Biochemist: What is the target, and where does the binder sit?

Structural biologist: It is a DUF4254 domain-containing protein from Bacteroidota, possibly just one domain of it. The site is a helical surface and an adjoining loop. All structures and outcomes here are computed, with none measured by experiment.

Biochemist: The target sequence is MINVEKILIYQKQLVADWHEKLEATETILPWKYIEENHFYNFSLWHEEDVARIKNIDDARIVLAKRNIDRFNQNRNNAMERIDEWVLNFTEKNGQAGADAMMHSETPGMMIDRLSIMALKRYHMQEEVDRIDASPDHIAKCAGKVAVLDEQIKDLANTLKRILSELETGTLKFKVYRQFKMYNDPSLNPELYKRQQQSVE

The starting 74-residue minibinder is QKRELEEKLEKLVAKYAEMFAAILERAAESSSSGSSGSPYFPESGDDSSDLFERAIRIVFKTFIRQVKRLLKKQ

Predicted starting complex, target first:
């Protein structure tokens, strides 16, 4: 199905590459969707840093907020596409058994968490690489890298087990499509109240 | 040229010796305090001695990288 070790290598390498040049190059499914999820997490990481600048002008703050909303929407869309691909793959290769357990965390959610951890690890390693920082600061950051490596390994092992059980039909999951109430005119009071006024 | 390289290398070694000492000092404090969970590694579920060893390895890899960069400028 999906090689989890390849996900770890791919996400780590992409963070490094995208700090030099940000470009999307993957065309093969599901790797295209894994790249897209990671791309929007990368973009979120750096846009959130911009939003925290105290002396930034208001126009840039508004732009940052709009970008963050757009990036989050696309990040979640990529997670759903990963999950849809996994479901389609398992259907073609066998149906879940009648007694298959429902798993609440989806492969897309786990891959998204791995993406965020790869970003955290990269930036924590940058702190370890700061020769001008105090020895105590570098020691703390090296410890945090070690903890992140442990957490990445544990999540990767869980994902590997989940994908194996999905492939054998002993586990199943559902894609819960994310919706935003304010994006639907029928669910946004600012929109339907204006429509009610115009009818009159 | 050679003397300048030796001075740069000596400064780098001294800096990283301080970093290793900082890690070892925190490991000793973690053992003697008897607290569950190190101040350095509060999120870990692993034995703290393993995490200090991993932290030392991470710093050592960084040191080797810095040495290689210094030598490449020759």
């Amino acid at each position: 199905m999906i090689n989890v070790e390849k996900i770890l290598i791919y996400q780590k390498q992409l963070v490094a590459d995208w700090h030099e040049k940000l470009e999307a190059t993957e065309t093969i499914l599901p790797w295209k969707y894994i790249e897209e999820n990671h791309f929007y997490n990368f973009s979120l990481w750096h846009e959130e840093d911009v939003a925290r600048i105290k002396n930034i002008d208001d126009a840039r703050i508004v732009l940052a907020k709009r970008n963050i909303d757009r990036f989050n929407q696309n990040r979640n869309n990529a997670m759903e596409r990963i999950d849809e691909w996994v479901l389609n793959f398992t259907e073609k290769n066998g149906q879940a058994g009648a007694d298959a357990m429902m798993h609440s965390e989806t492969p897309g959610m786990m891959i998204d968490r791995l993406s965020i951890m790869a970003l955290k690890r990269y930036h924590m390693q940058e702190e370890v690489d700061r020769i001008d920082a105090s020895p105590d600061h570098i020691a703390k950051c090296a410890g945090k890298v070690a903890v992140l490596d442990e957490q990445i390994k544990d999540l990767a092992n869980t994902l590997k087990r989940i994908l194996s059980e999905l492939e054998t039909g002993t586990l199943k999951f559902k894609v819960y499509r994310q919706f935003k109430m304010y994006n639907d005119p029928s669910l946004n009071p600012e929109l339907y109240k204006r429509q009610q006024q115009s009818v009159e | 040229q050679k003397r300048e390289l030796e001075e740069k290398l000596e400064k780098l070694v001294a800096k990283y010796a301080e970093m290793f000492a900082a890690i070892l000092e925190r490991a000793a404090e973690s053992s003697s305090s008897g607290s569950s969970g190190s101040p350095y590694f509060p999120e870990s579920g692993d034995d703290s001695s393993d995490l200090f060893e991993r932290a030392i390895r991470i710093v050592f890899k960084t040191f080797i990288r810095q040495v290689k960069r210094l030598l490449k400028k020759q």

Structural biologist: The site spans Gln125 to Lys153. Residues numbered above 100 are the target's, and the rest are the binder's.

Biochemist: Does the first mutation, L12E, favour or disfavour binding?

Structural biologist: It is predicted to disfavour it. Leu12, on helix 1, packs against the target's Ile131, whereas Glu12 yields no reliable model of the complex. A carboxylate probably suits that greasy neighbour poorly. The starting sequence remains the working design.

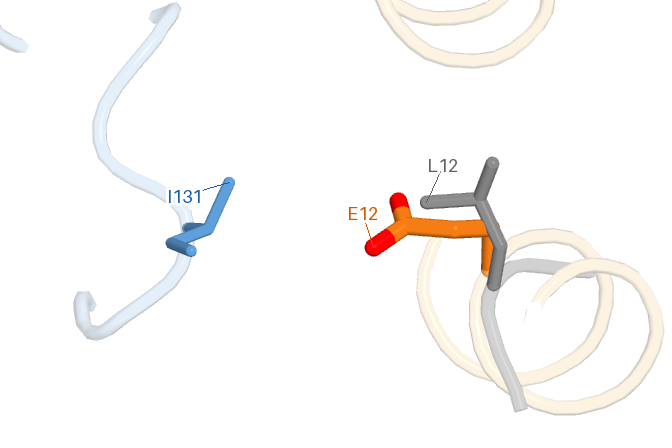
L12E near target Ile131, with the old side chain gray, the new one orange and target residues blue. Each close-up shows one of several predicted models, with close polar atoms joined by dashes; the discussion ignores those that don't recur across predictions.

Biochemist: Is binding lost with M19A?

Structural biologist: No, the predicted gain is large. Ala19 in helix 1 touches Pro135 and Ile138, as methionine did. Tyr16 now reaches Ile138, Leu51 meets Glu150 and Arg54 meets Ala146, though Lys15 and Ala22 lose some packing. The smaller side chain may let the binder settle more snugly. M19A enters the working design.

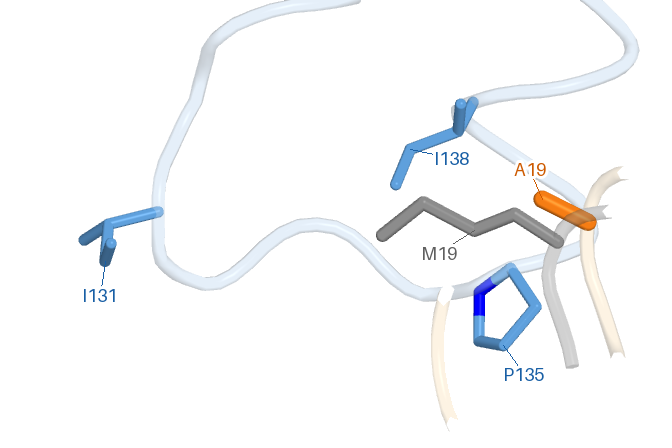
M19A with target Ile131, Pro135 and Ile138.

Biochemist: Does Y40F improve affinity?

Structural biologist: No, predicted affinity is steady. In the working design, loop residue Tyr40 has no lasting target contact. Phe40 lies against Ala139, Lys140 and Gly143, but that brings no clear benefit, so tyrosine stays.

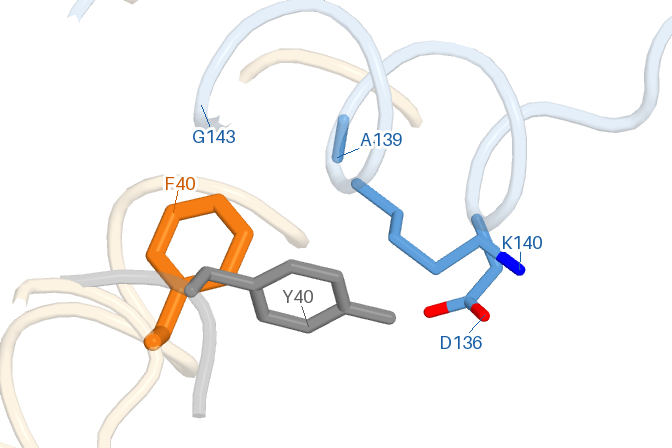
Y40F with target Asp136, Ala139, Lys140 and Gly143.

Biochemist: Does P42V strengthen or weaken the complex?

Structural biologist: Neither, in the model. Proline and valine both lack a persistent target contact at this loop position, which may explain the indifference. Pro42 stays.

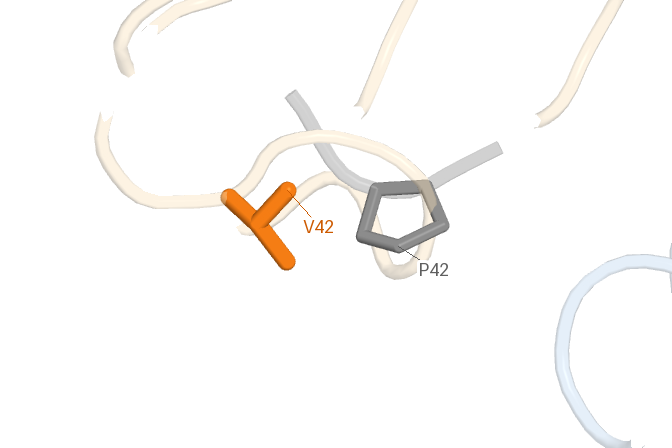
P42V, with the old binder laid onto the new pose and no target residue near enough to draw.

Biochemist: Does I58L favour binding?

Structural biologist: It strongly disfavours predicted binding and is rejected. Ile58 on helix 2 rests against Ala142, Val145 and Ala146. Leucine loses Ala142, and Arg54 leaves Ala146. The isomers are similarly hydrophobic, so the position of the branch probably matters.

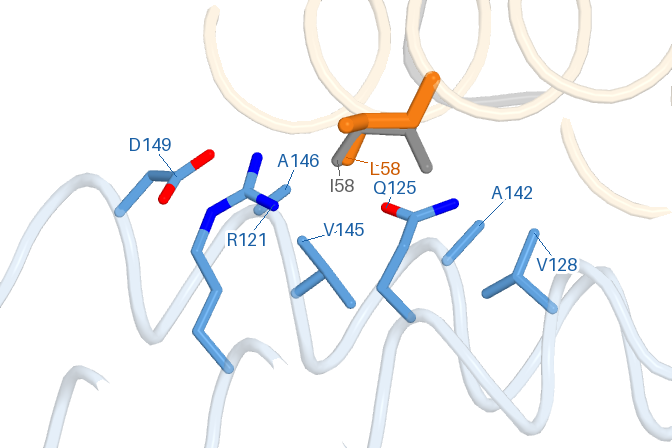
I58L with target residues including Ala142, Val145 and Ala146.

Biochemist: Do we lose binding with I23L/A55R?

Structural biologist: Yes, predicted binding declines sharply. Leu23 in helix 1 keeps isoleucine's contact with Ala139. Ala55 in helix 2 only grazes Ala142, Gly143 and Ala146, while arginine packs against Gly143. Leu51 loses Glu150, and Arg54 loses Ala146. Arginine may crowd this close approach, but the mutations' effects can't be separated. Neither is kept.

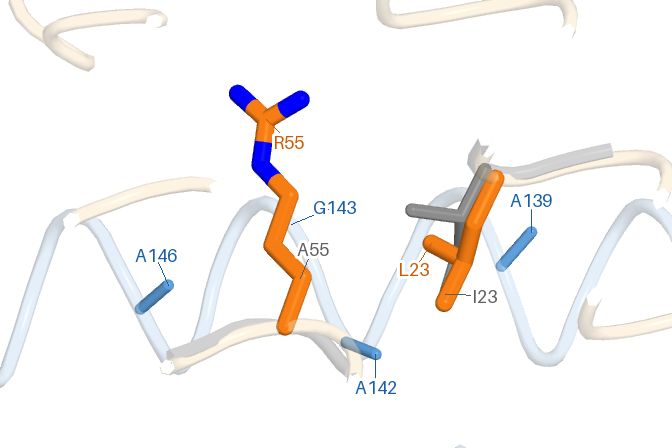
I23L/A55R with target Ala139, Ala142, Gly143 and Ala146.

Biochemist: Does affinity improve with Y40H/V59S?

Structural biologist: No, predicted affinity drops steeply, and no dependable pose emerges. Tyr40 has no stable contact to lose, whereas Val59 on helix 2 packs against Ile138. Serine may leave that hydrophobic spot poorly filled, though histidine could also be responsible. Both are discarded.

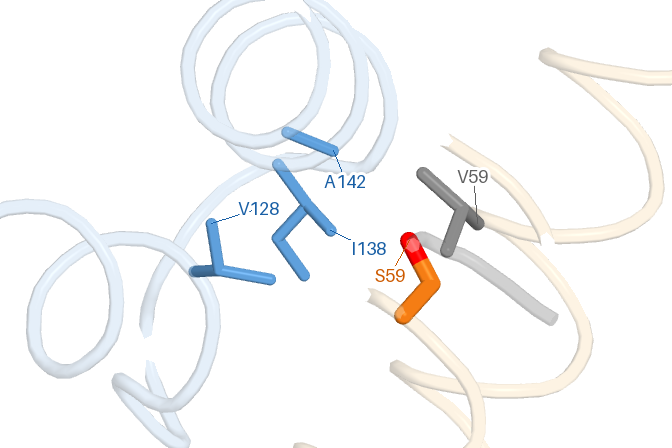
V59S with target Val128, Ile138 and Ala142.

Biochemist: Does A19P make the complex stronger or weaker?

Structural biologist: Much weaker, by prediction. Proline keeps Pro135 and Ile138 and adds Ala139, but Val59 loses Ile138, Thr62 loses a hydrogen bond to Asp129, and Asp46 approaches the like-charged Glu150. Lacking a backbone NH, proline may distort helix 1. Ala19 stays.

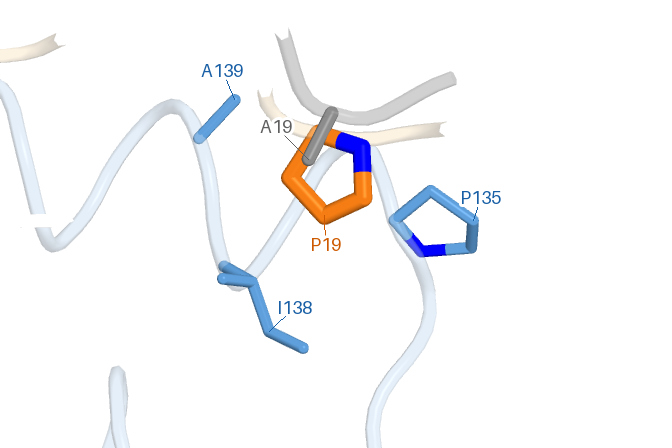
A19P with target Pro135, Ile138 and Ala139.

Biochemist: Is K15L favourable or unfavourable for binding?

Structural biologist: Favourable, the predictions say. Lys15 on helix 1 hydrogen-bonds to the backbone of Ile131 and Ala133. Leucine instead packs against Ile131, Pro135 and Ile138, and Tyr16 gains a hydrogen bond to the Val128 backbone. Covering this nonpolar patch seems to outweigh the losses, which also include contacts from Arg54, Val59 and Thr62. K15L joins the working design.

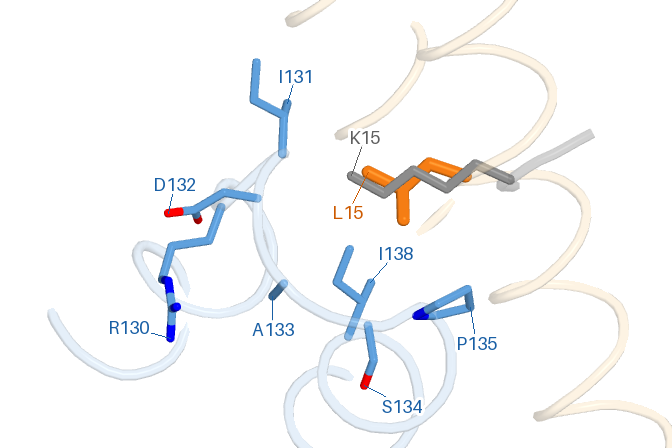
K15L with the target's Arg130 to Pro135 stretch and Ile138.

Biochemist: Is binding lost with A22I/Y40F?

Structural biologist: No, it is predicted to rise, and both are carried forward. Ala22 on helix 1 just brushes Ala139, while isoleucine covers Pro135, Asp136 and Ala139. Phe40 also reaches Ala139, Glu43 forms a salt bridge with Lys144, and Arg54 regains Ala146, though Ala55 loses Ala142. Y40F alone changed little earlier, which hints at Ile22 filling spare room, but this step doesn't isolate it.

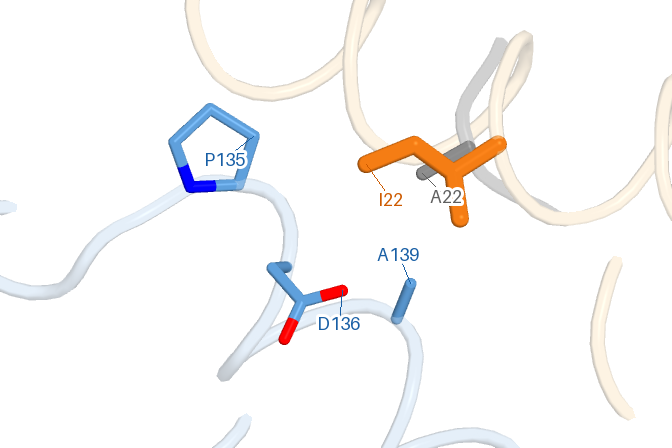
A22I with target Pro135, Asp136 and Ala139.

Biochemist: Does I23M/R65Q raise affinity?

Structural biologist: No, computed affinity drops. Met23 still touches Ala139, but glutamine at 65, on helix 2, gives up arginine's salt bridge with Asp129. The Glu43 bridge and Ser44's packing on Val147 also go, although Arg26 pairs with Asp136. Losing the Arg65 bridge is a plausible cause, but methionine may contribute. Neither is adopted.

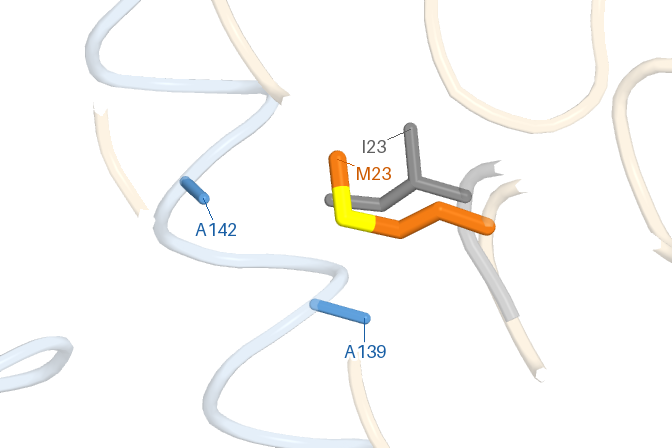
I23M with target Ala139 and Ala142.

Biochemist: Does R54N strengthen or weaken the complex?

Structural biologist: The prediction shows neither. Arg54 on helix 2 packs against Ala146 but sits near the positive Lys153. Asparagine removes that repulsion while hardly reaching Ala146, and Ala19 loses Pro135. The effects may cancel, and Arg54 stays.

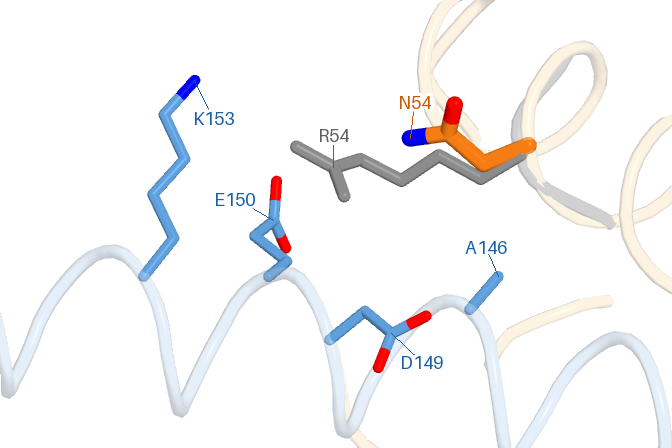
R54N with target Ala146, Asp149, Glu150 and Lys153.

Biochemist: Does R69E favour or disfavour binding?

Structural biologist: Neither, as modelled. Position 69 on helix 2 makes no sustained target contact with either charge, which probably explains the tolerance. The working design is unchanged.

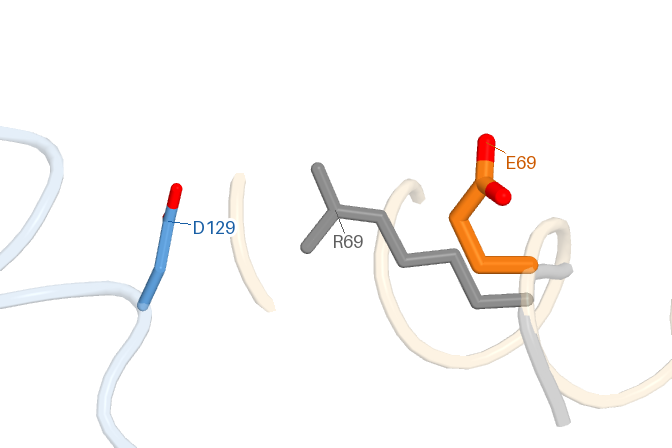
R69E with target Asp129.

Biochemist: Does L51I cost any binding?

Structural biologist: Yes, predicted binding declines. Leu51 on helix 2 spans Ala146, Val147 and Glu150, and isoleucine misses Glu150. The binder's loop contacts shift too: Phe40 trades Ala139 for Lys140, Phe41 loses Val147, and the Glu43 bridge breaks. Ser44 gains a hydrogen bond to Glu150, but Asp46 nears that like charge. Branching closer to the backbone seems to fit less well, so Leu51 stays.

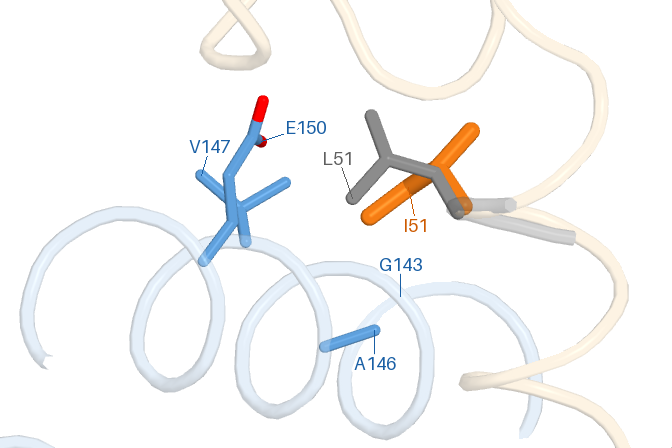
L51I with target Gly143, Ala146, Val147 and Glu150.

Biochemist: Does I23N improve affinity?

Structural biologist: No, predicted affinity falls heavily, with no trustworthy placement of the binder. Ile23 packs against Ala139, whose methyl group offers an amide no hydrogen-bonding partner, a likely reason. Ile23 stays.

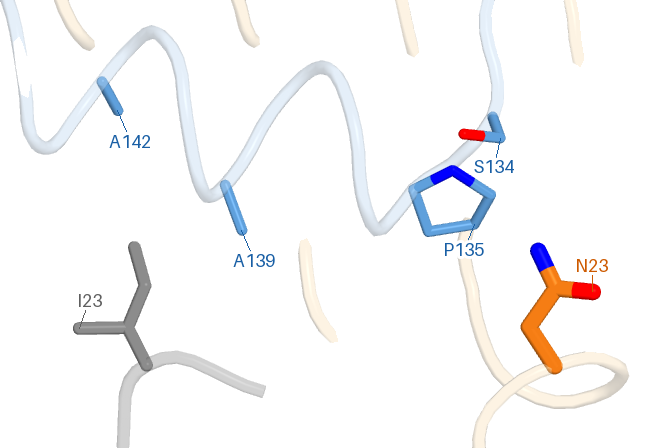
I23N laid onto the earlier design's pose, with target Ser134, Pro135, Ala139 and Ala142.

Biochemist: Which design is best overall?

Structural biologist: The one carrying K15L/M19A/A22I/Y40F, with a confidently modelled interface and far better predicted binding than the start.

Its sequence is QKRELEEKLEKLVALYAEAFAIILERAAESSSSGSSGSPFFPESGDDSSDLFERAIRIVFKTFIRQVKRLLKKQ

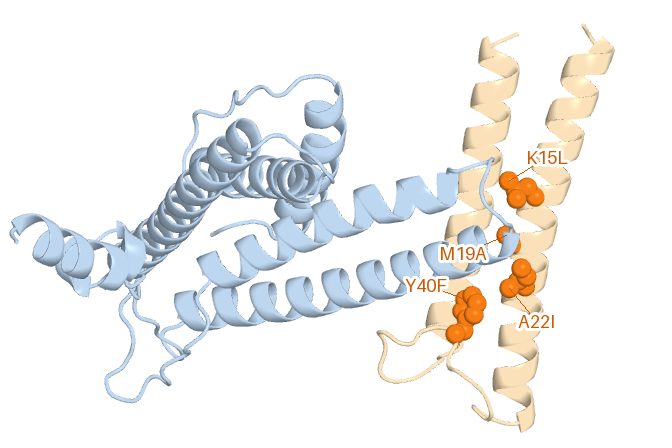
The final complex, with the target pale blue, the binder pale orange and side chains that differ from the start as orange spheres.

Biochemist: What does this target want from a binder?

Structural biologist: The predictions favour closely fitted nonpolar side chains. On helix 1, that means Leu15 against Ile131, Pro135 and Ile138, a small Ala19 beside it, and Ile22 and Ile23 over Ala139. On helix 2, they favour Leu51 and Ile58 around Ala146, each preferred to its isomer. Polar contacts flank this core, with Thr62 at Gln125, Arg65 at Asp129 and Glu43 at Lys144, though none is tested alone.

They argue against glutamate at 12, methionine or proline at 19 and asparagine at 23. Arginine at 55 and serine at 59 are suspect, but appear only in double mutations. Positions 42, 54 and 69 tolerate the substitutions tried.